# Shaping a minibinder against phosphomevalonate kinase

A histidine sits in a loop on phosphomevalonate kinase, beside a glycine and a pair of valines, at a site otherwise crowded with charged side chains. This enzyme, from a lophotrochozoan animal, is our target, and a 66-residue minibinder meets it with two helices. Nothing here is tested in a lab: every structure and every effect on binding is computed.

The target: MSTPKTIIILSGKRKSGKDFVASLLQEKLDPNRCAILRLSYPLKSQYSKDHGLDLEKLLDASDFKELYRADMIRWGEEKRNQDPMYFIRAISSEPGAEKPIWVVSDARRRSDMDCLHQLFPNIILSLRIHAEEIVRRERGWQFVHGVDDAESECGLDGYNSFDHHLENDGDVNKLNDVIDNILRSHHLLS

The starting binder: MILTDEQRAEAEELFKEAQNEWDRLKAEEAATGGDDPELKAQIEFVEDMAAFLNDLLEEDDEEKKQ

Modelled complex:
Amino acid sequence: MSTPKTIIILSGKRKSGKDFVASLLQEKLDPNRCAILRLSYPLKSQYSKDHGLDLEKLLDASDFKELYRADMIRWGEEKRNQDPMYFIRAISSEPGAEKPIWVVSDARRRSDMDCLHQLFPNIILSLRIHAEEIVRRERGWQFVHGVDDAESECGLDGYNSFDHHLENDGDVNKLNDVIDNILRSHHLLS
Amino acid sequence: MILTDEQRAEAEELFKEAQNEWDRLKAEEAATGGDDPELKAQIEFVEDMAAFLNDLLEEDDEEKKQ
Repeated sequence: MSTPKTIIILSGKRKSGKDFVASLLQEKLDPNRCAILRLSYPLKSQYSKDHGLDLEKLLDASDFKELYRADMIRWGEEKRNQDPMYFIRAISSEPGAEKPIWVVSDARRRSDMDCLHQLFPNIILSLRIHAEEIVRRERGWQFVHGVDDAESECGLDGYNSFDHHLENDGDVNKLNDVIDNILRSHHLLS
Repeated sequence: MILTDEQRAEAEELFKEAQNEWDRLKAEEAATGGDDPELKAQIEFVEDMAAFLNDLLEEDDEEKKQ
């Protein structure tokens, strides 16, 4: 089981530019040494593994569709209920997890942060990406029921323990300079 | 990510089911005072699923506009 030397956690509202920042981090830190990992990826991979399923072989639409839809929600609810860290532990099995630097781009709530700190103590650098609502609306943000009113989107609004806050207002040169300064201050760039 | 029509339809159906489950669980949470850790774990999973599916559908929309 690989353990990285550094985990960079990115958090931010939808359309704040997290994926762009993740790509910049990976480029600056060398794609051969830095992986972008998602907490959501193990969900699909673990479901297929636990059920011994090959998704392509189950593409008889009627059988696969009904099994996938009903089982996946219920299965995930039961797994998270039995072990709140089940899906977070699975991140170590994601392709790219053998690399020494991880960028986790989709941490969304306090339990994500708590689980990551518990599993990987003393190696986390956490960044909150900000963009004003008007900027996010220009990027196509619209309210979605069950997403924008849920703790997965709102649960870190009052979280005070991010190591750095970054404003992503569209000025790429300013954003690059801020990222460079953060990485140098943590000895991740020369 | 570009989805086939079938993959898109499956993601949309699962997203709707996640929204419906979230509504049900939030109503149960309100009725029980919000102290049940099993209920909290279920809500958290459904929220993660809905967020993931929404991102997938938005990526598909944006890829098909290009």

Each step makes one or more swaps in the parent, the best binder so far. Swaps always refer to binder residues.

## 1. W22K, D23T, P37N and A41Y

Does this variant bind more tightly or more loosely than the parent? Far more loosely, the prediction says.

Binder W22 lies across the target loop at H145, G146, D149 and A150, while lysine only grazes it. T23 loses the hydrogen bond to target H145. On helix 2, N37 makes no lasting contact and Y41 rests on target R80 and P84. Losing hold of the loop is a plausible cause, though no swap is isolated.

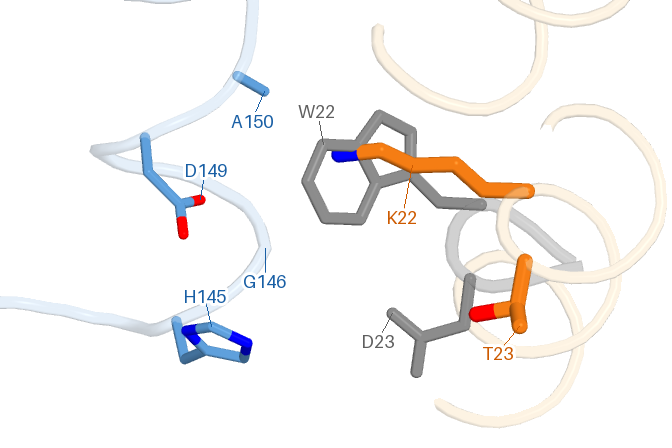
W22K and D23T near target H145, G146, D149 and A150, with old side chains gray, new ones orange and target residues blue. In every panel, a dashed line is a polar contact in that particular model; the text goes by what most predictions agree on, which may be fewer bonds.

## 2. W22M, M49F, A51W and F52L

What do these swaps do to affinity? They sharply reduce it in the model.

M22 keeps only target G146 from the tryptophan's footprint. On helix 2, F49 and W51 both broaden their contacts and L52 moves to target K44, but binder D55 loses its salt bridge to target R108. The added bulk apparently cannot make up for the losses.

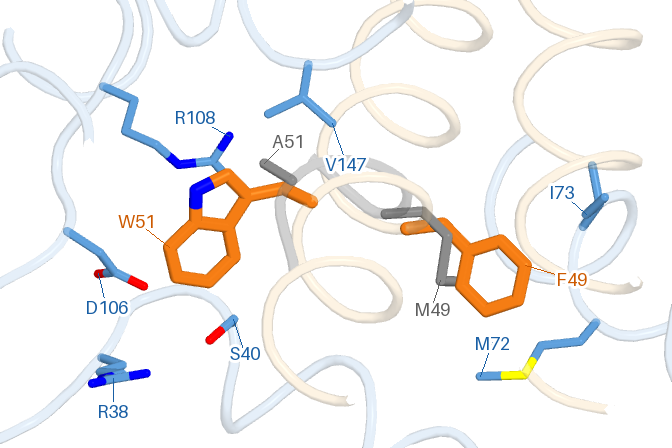
A51W and M49F among target R38, S40, M72, I73, D106, R108 and V147.

## 3. E10V

Would E10V improve our binder? No, it is predicted to be a lateral change.

This helix 1 position trades contact with target F64 for L59 and A61. One modest patch of packing seems as good as another, and the parent stays.

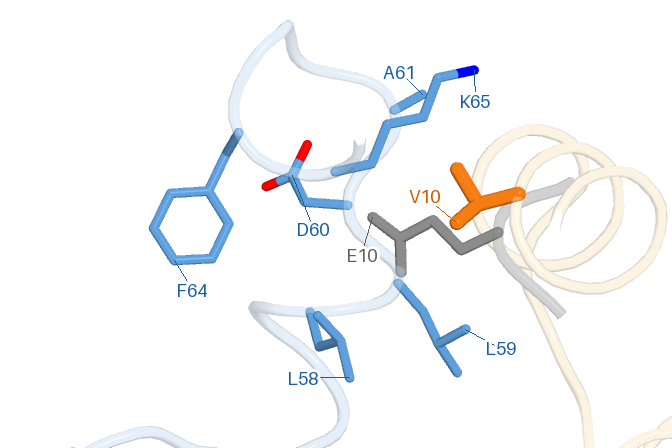
E10V beside target L58, L59, D60, A61, F64 and K65.

## 4. A51R

Is A51R worse at binding than the parent? No, it is computed to be about equivalent.

Alanine on helix 2 touches target R108. Arginine also reaches target R14 and forms a salt bridge with E153, but brings its positive charge close to R108. Attraction and repulsion may cancel. The swap is not kept.

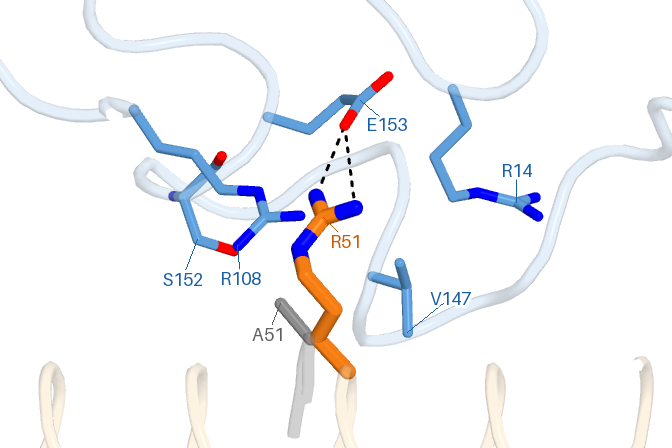
A51R with target R14, R108, V147, S152 and E153.

## 5. W22L, D23H, E38H and D55W

True or false: this variant binds less tightly than the parent. True, and by a wide predicted margin.

L22 reaches only target G146, H23 lets go of H145, and H38 hardly meets N81. W55 gives up the salt bridge to target R108 for contacts with D19, R38 and Y41. Every replacement of W22 so far shrinks its footprint and accompanies a large loss, which suggests the broad ring matters, although other swaps always come along.

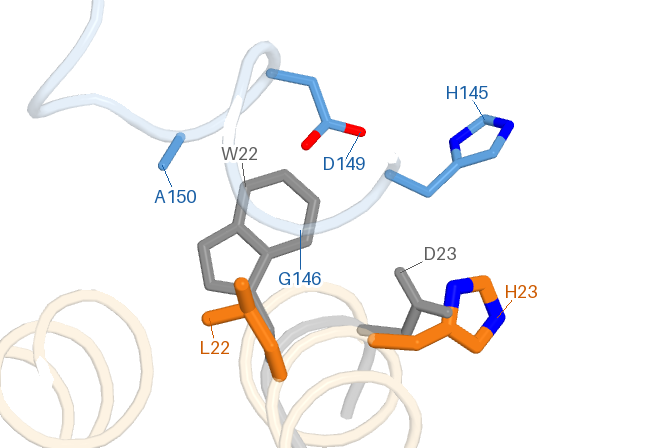
W22L and D23H near target H145, G146, D149 and A150.

## 6. A18R, E38Y, D48Y and E62Q

Is binding tighter or looser with these swaps? Looser, according to the model.

Binder D48 pairs with target R80 and R109, whereas tyrosine just leans on S40. Q62 drops the salt bridge to target K15. R18 gains contact with target Y68, and Y38 stays against N81. Removing acids that face positive charges probably contributes to the loss.

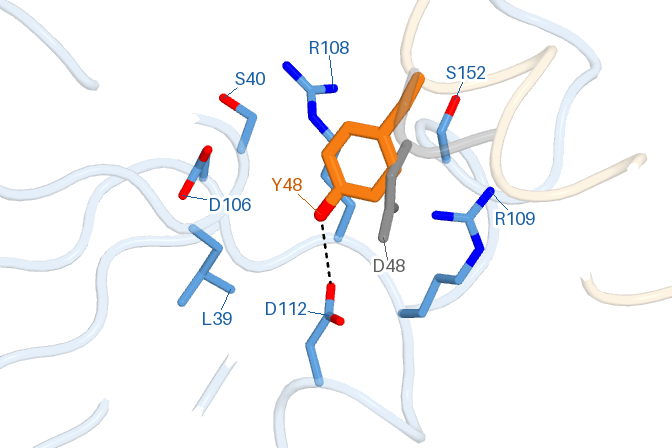
D48Y among target L39, S40, D106, R108, R109, D112 and S152.

## 7. L14T

What does L14T do to affinity? It leaves the predicted affinity about where it is.

Leucine on helix 1 sits against target Y68, R69 and I73. The smaller threonine touches Y47 instead, as do binder F52 and L53. Those new contacts may compensate, and the parent stands.

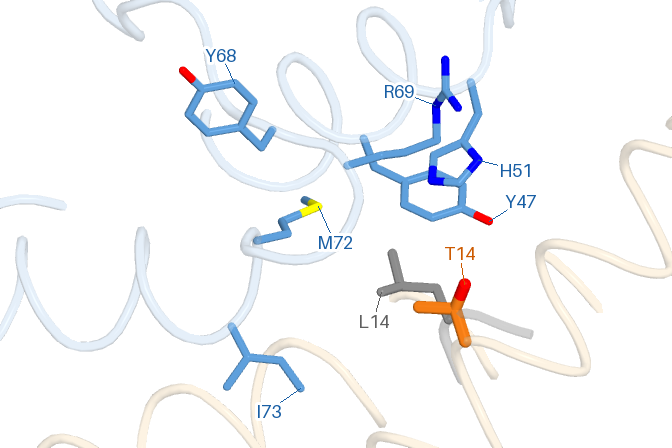
L14T with target Y47, H51, Y68, R69, M72 and I73.

## 8. E21R

Would switching to E21R improve the binder? Yes, the model predicts an improvement.

Binder E21, on helix 1, sits near target E77, acid against acid. Arginine turns that repulsion into a salt bridge, and either the relief or the new pairing could explain the gain. This variant becomes the parent.

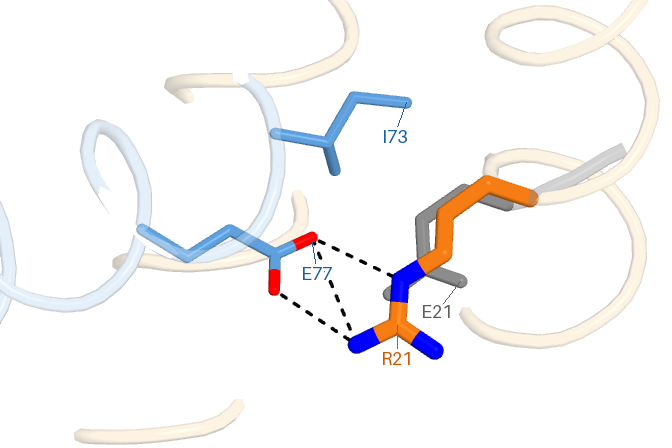
E21R beside target I73 and E77.

## 9. L14W

Does L14W bind worse than the new parent? No, the two are equivalent in the prediction.

Here leucine touches target R69, and tryptophan adds L55 and M72. Binder E10 also gains a salt bridge to target K65. The contacts do not explain why this brings no benefit, and the swap is left behind.

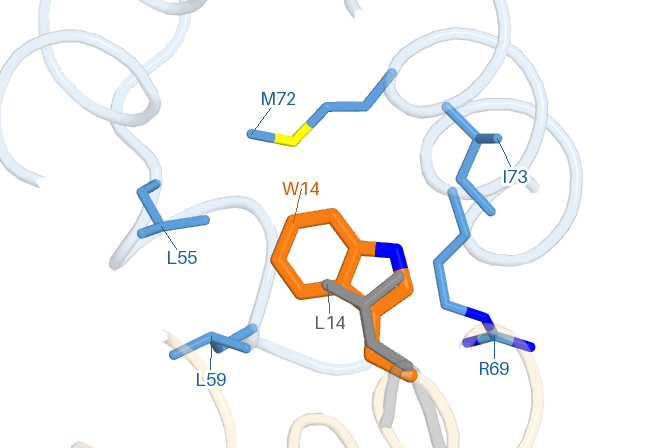
L14W among target L55, L59, R69, M72 and I73.

## 10. M1R, E17D, A41S and F52A

True or false: these swaps loosen binding. False; modelled binding is roughly equal.

R1 has no settled partner, D17 keeps the salt bridge to target R69, and S41 hydrogen-bonds to the backbone of target R80 and N81. A52 loses most of the phenylalanine's packing against target S40 and K44. Either these positions are forgiving or their effects offset. The parent is unchanged.

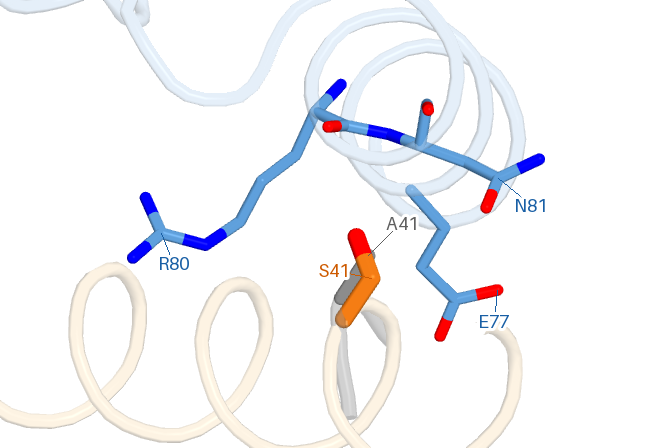
A41S near target E77, R80 and N81.

## 11. A18E

Does A18E tighten or loosen binding? It is expected to loosen it.

Alanine on helix 1 has no stable contact. Glutamate lies against target Y68 without a charged partner, while binder F45 loses target F87. An unpaired charge at the interface may be costly, since it sheds water and gets little back.

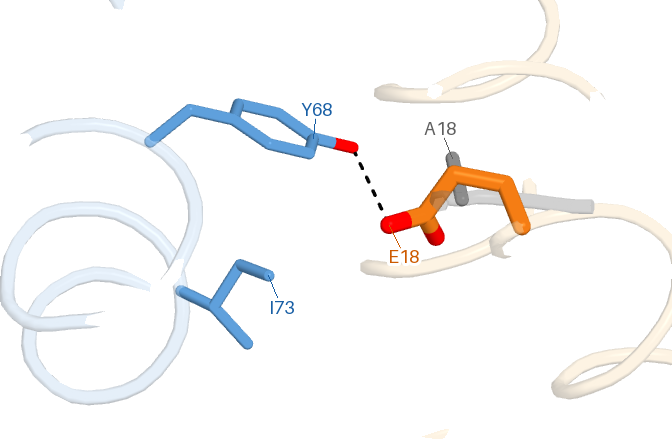
A18E beside target Y68 and I73.

## 12. E44W

How does E44W affect affinity? It reduces the computed affinity.

Tryptophan on helix 2 still touches target R80 and R109, but cannot keep the glutamate's salt bridge to R80. The binder shifts, and its E38 and A41 leave target N81. These arginines appear to prefer an acid to a bulky ring.

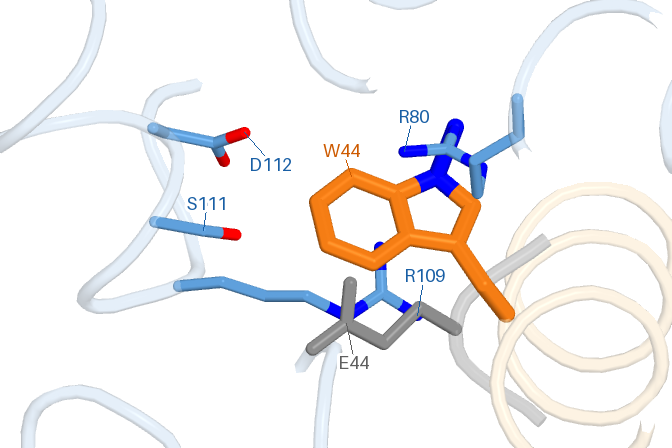
E44W with target R80, R109, S111 and D112.

## 13. F45V, E47D, A50G and E58Q

Would this variant be an upgrade? No, it is a large predicted setback.

Binder F45 nestles among target L43, I73, G76, E77 and F87; valine retains only I73, and the binder shifts. D47 keeps the salt bridge to target R109, while Q58 exchanges those to R14 and K15 for a hydrogen bond to R14. G50 makes little contact and may weaken helix 2. The lost aromatic packing is a likely factor, though not isolated.

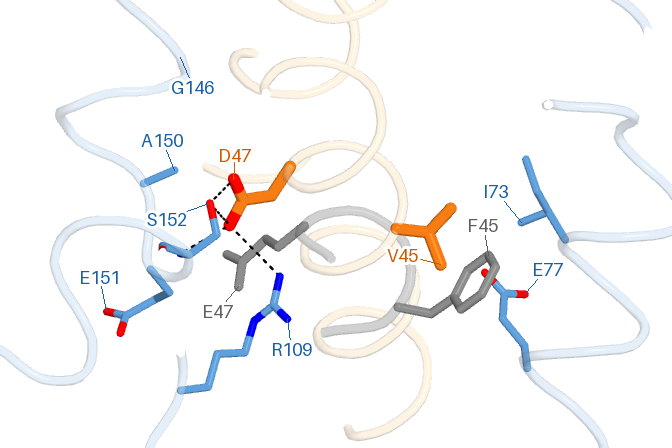
F45V and E47D with target I73, E77, R109, G146, A150, E151 and S152.

## 14. L14W, A18E, R21A and A51R

Is this combination worse at binding than the parent? No, it is predicted to be better.

The binder settles in a new position. W14 moves onto target L58, L59 and K65, and E18 finds a salt bridge with R69. R51 pairs with target E153 and hydrogen-bonds to the backbone of S152, despite nearby R14 and R108. A21 gives up the salt bridge to target E77 without restoring the original repulsion.

L14W, A18E and A51R bring no gain singly, so the benefit probably depends on the combination and its altered fit. All four swaps pass into the new parent.

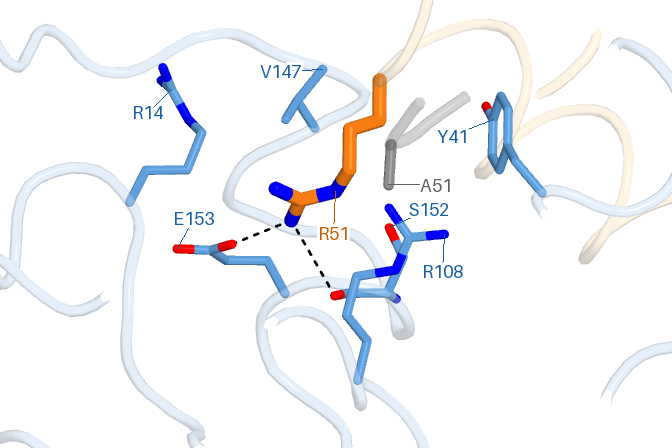
A51R among target R14, Y41, R108, V147, S152 and E153.

## 15. Q7N, F15T, E47W and F52M

True or false: this variant binds less tightly than the parent. True; the modelled loss is large.

N7 keeps its contacts with target L59 and D60, and M52 stays on Y41 and L55. But T15 leaves target V144 and V147, and W47 forfeits the salt bridge to R109. Binder W22, though unchanged, slips off target H145, G146 and D149. F15 and E47 may therefore help hold the binder against that loop.

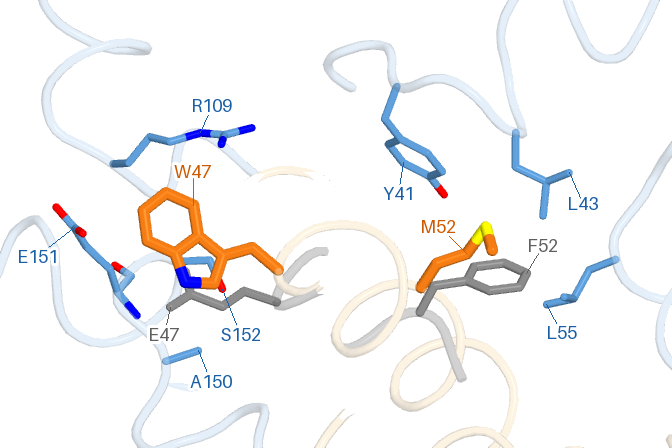
E47W and F52M with target Y41, L43, L55, R109, A150, E151 and S152.

## What this target wants

The best design comes from step 14 and differs from the start by L14W, E21A, A18E and A51R. It is predicted to bind better than the start, with a confidently modelled interface.

The final binder: MILTDEQRAEAEEWFKEEQNAWDRLKAEEAATGGDDPELKAQIEFVEDMARFLNDLLEEDDEEKKQ

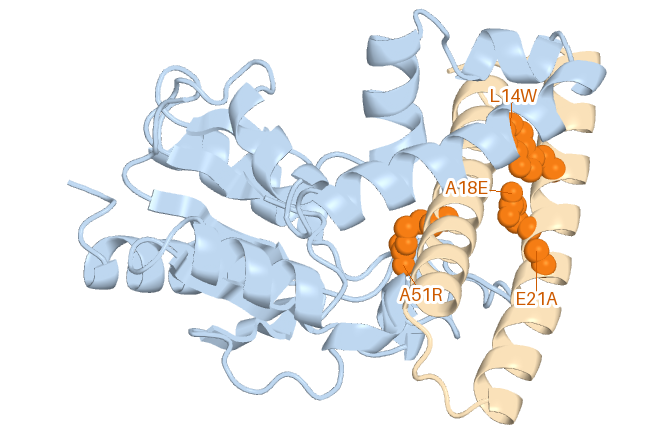
The whole final complex, with the target pale blue, the binder pale orange and side chains that differ from the start as orange spheres.

The predictions favor large aromatic side chains at binder positions 15, 22 and 45: F15 on target V144 and V147, W22 across the H145 loop, and F45 against M72 and I73. D23 adds a hydrogen bond to target H145. They also favor acids at binder 44, 47, 48 and 58, facing the target's R109, R108 and R14. Apart from position 44, this evidence comes from grouped swaps.

Binder positions 10 and 14 look tolerant. W14, E18 and R51 are favored as a set alongside A21, with E18 paired to target R69 and R51 to target E153. The predictions argue against an acid at binder 21 near target E77, an unpaired charge at 18, shrinking the three aromatic anchors, and putting bulky rings in place of the acids that face the target's arginines.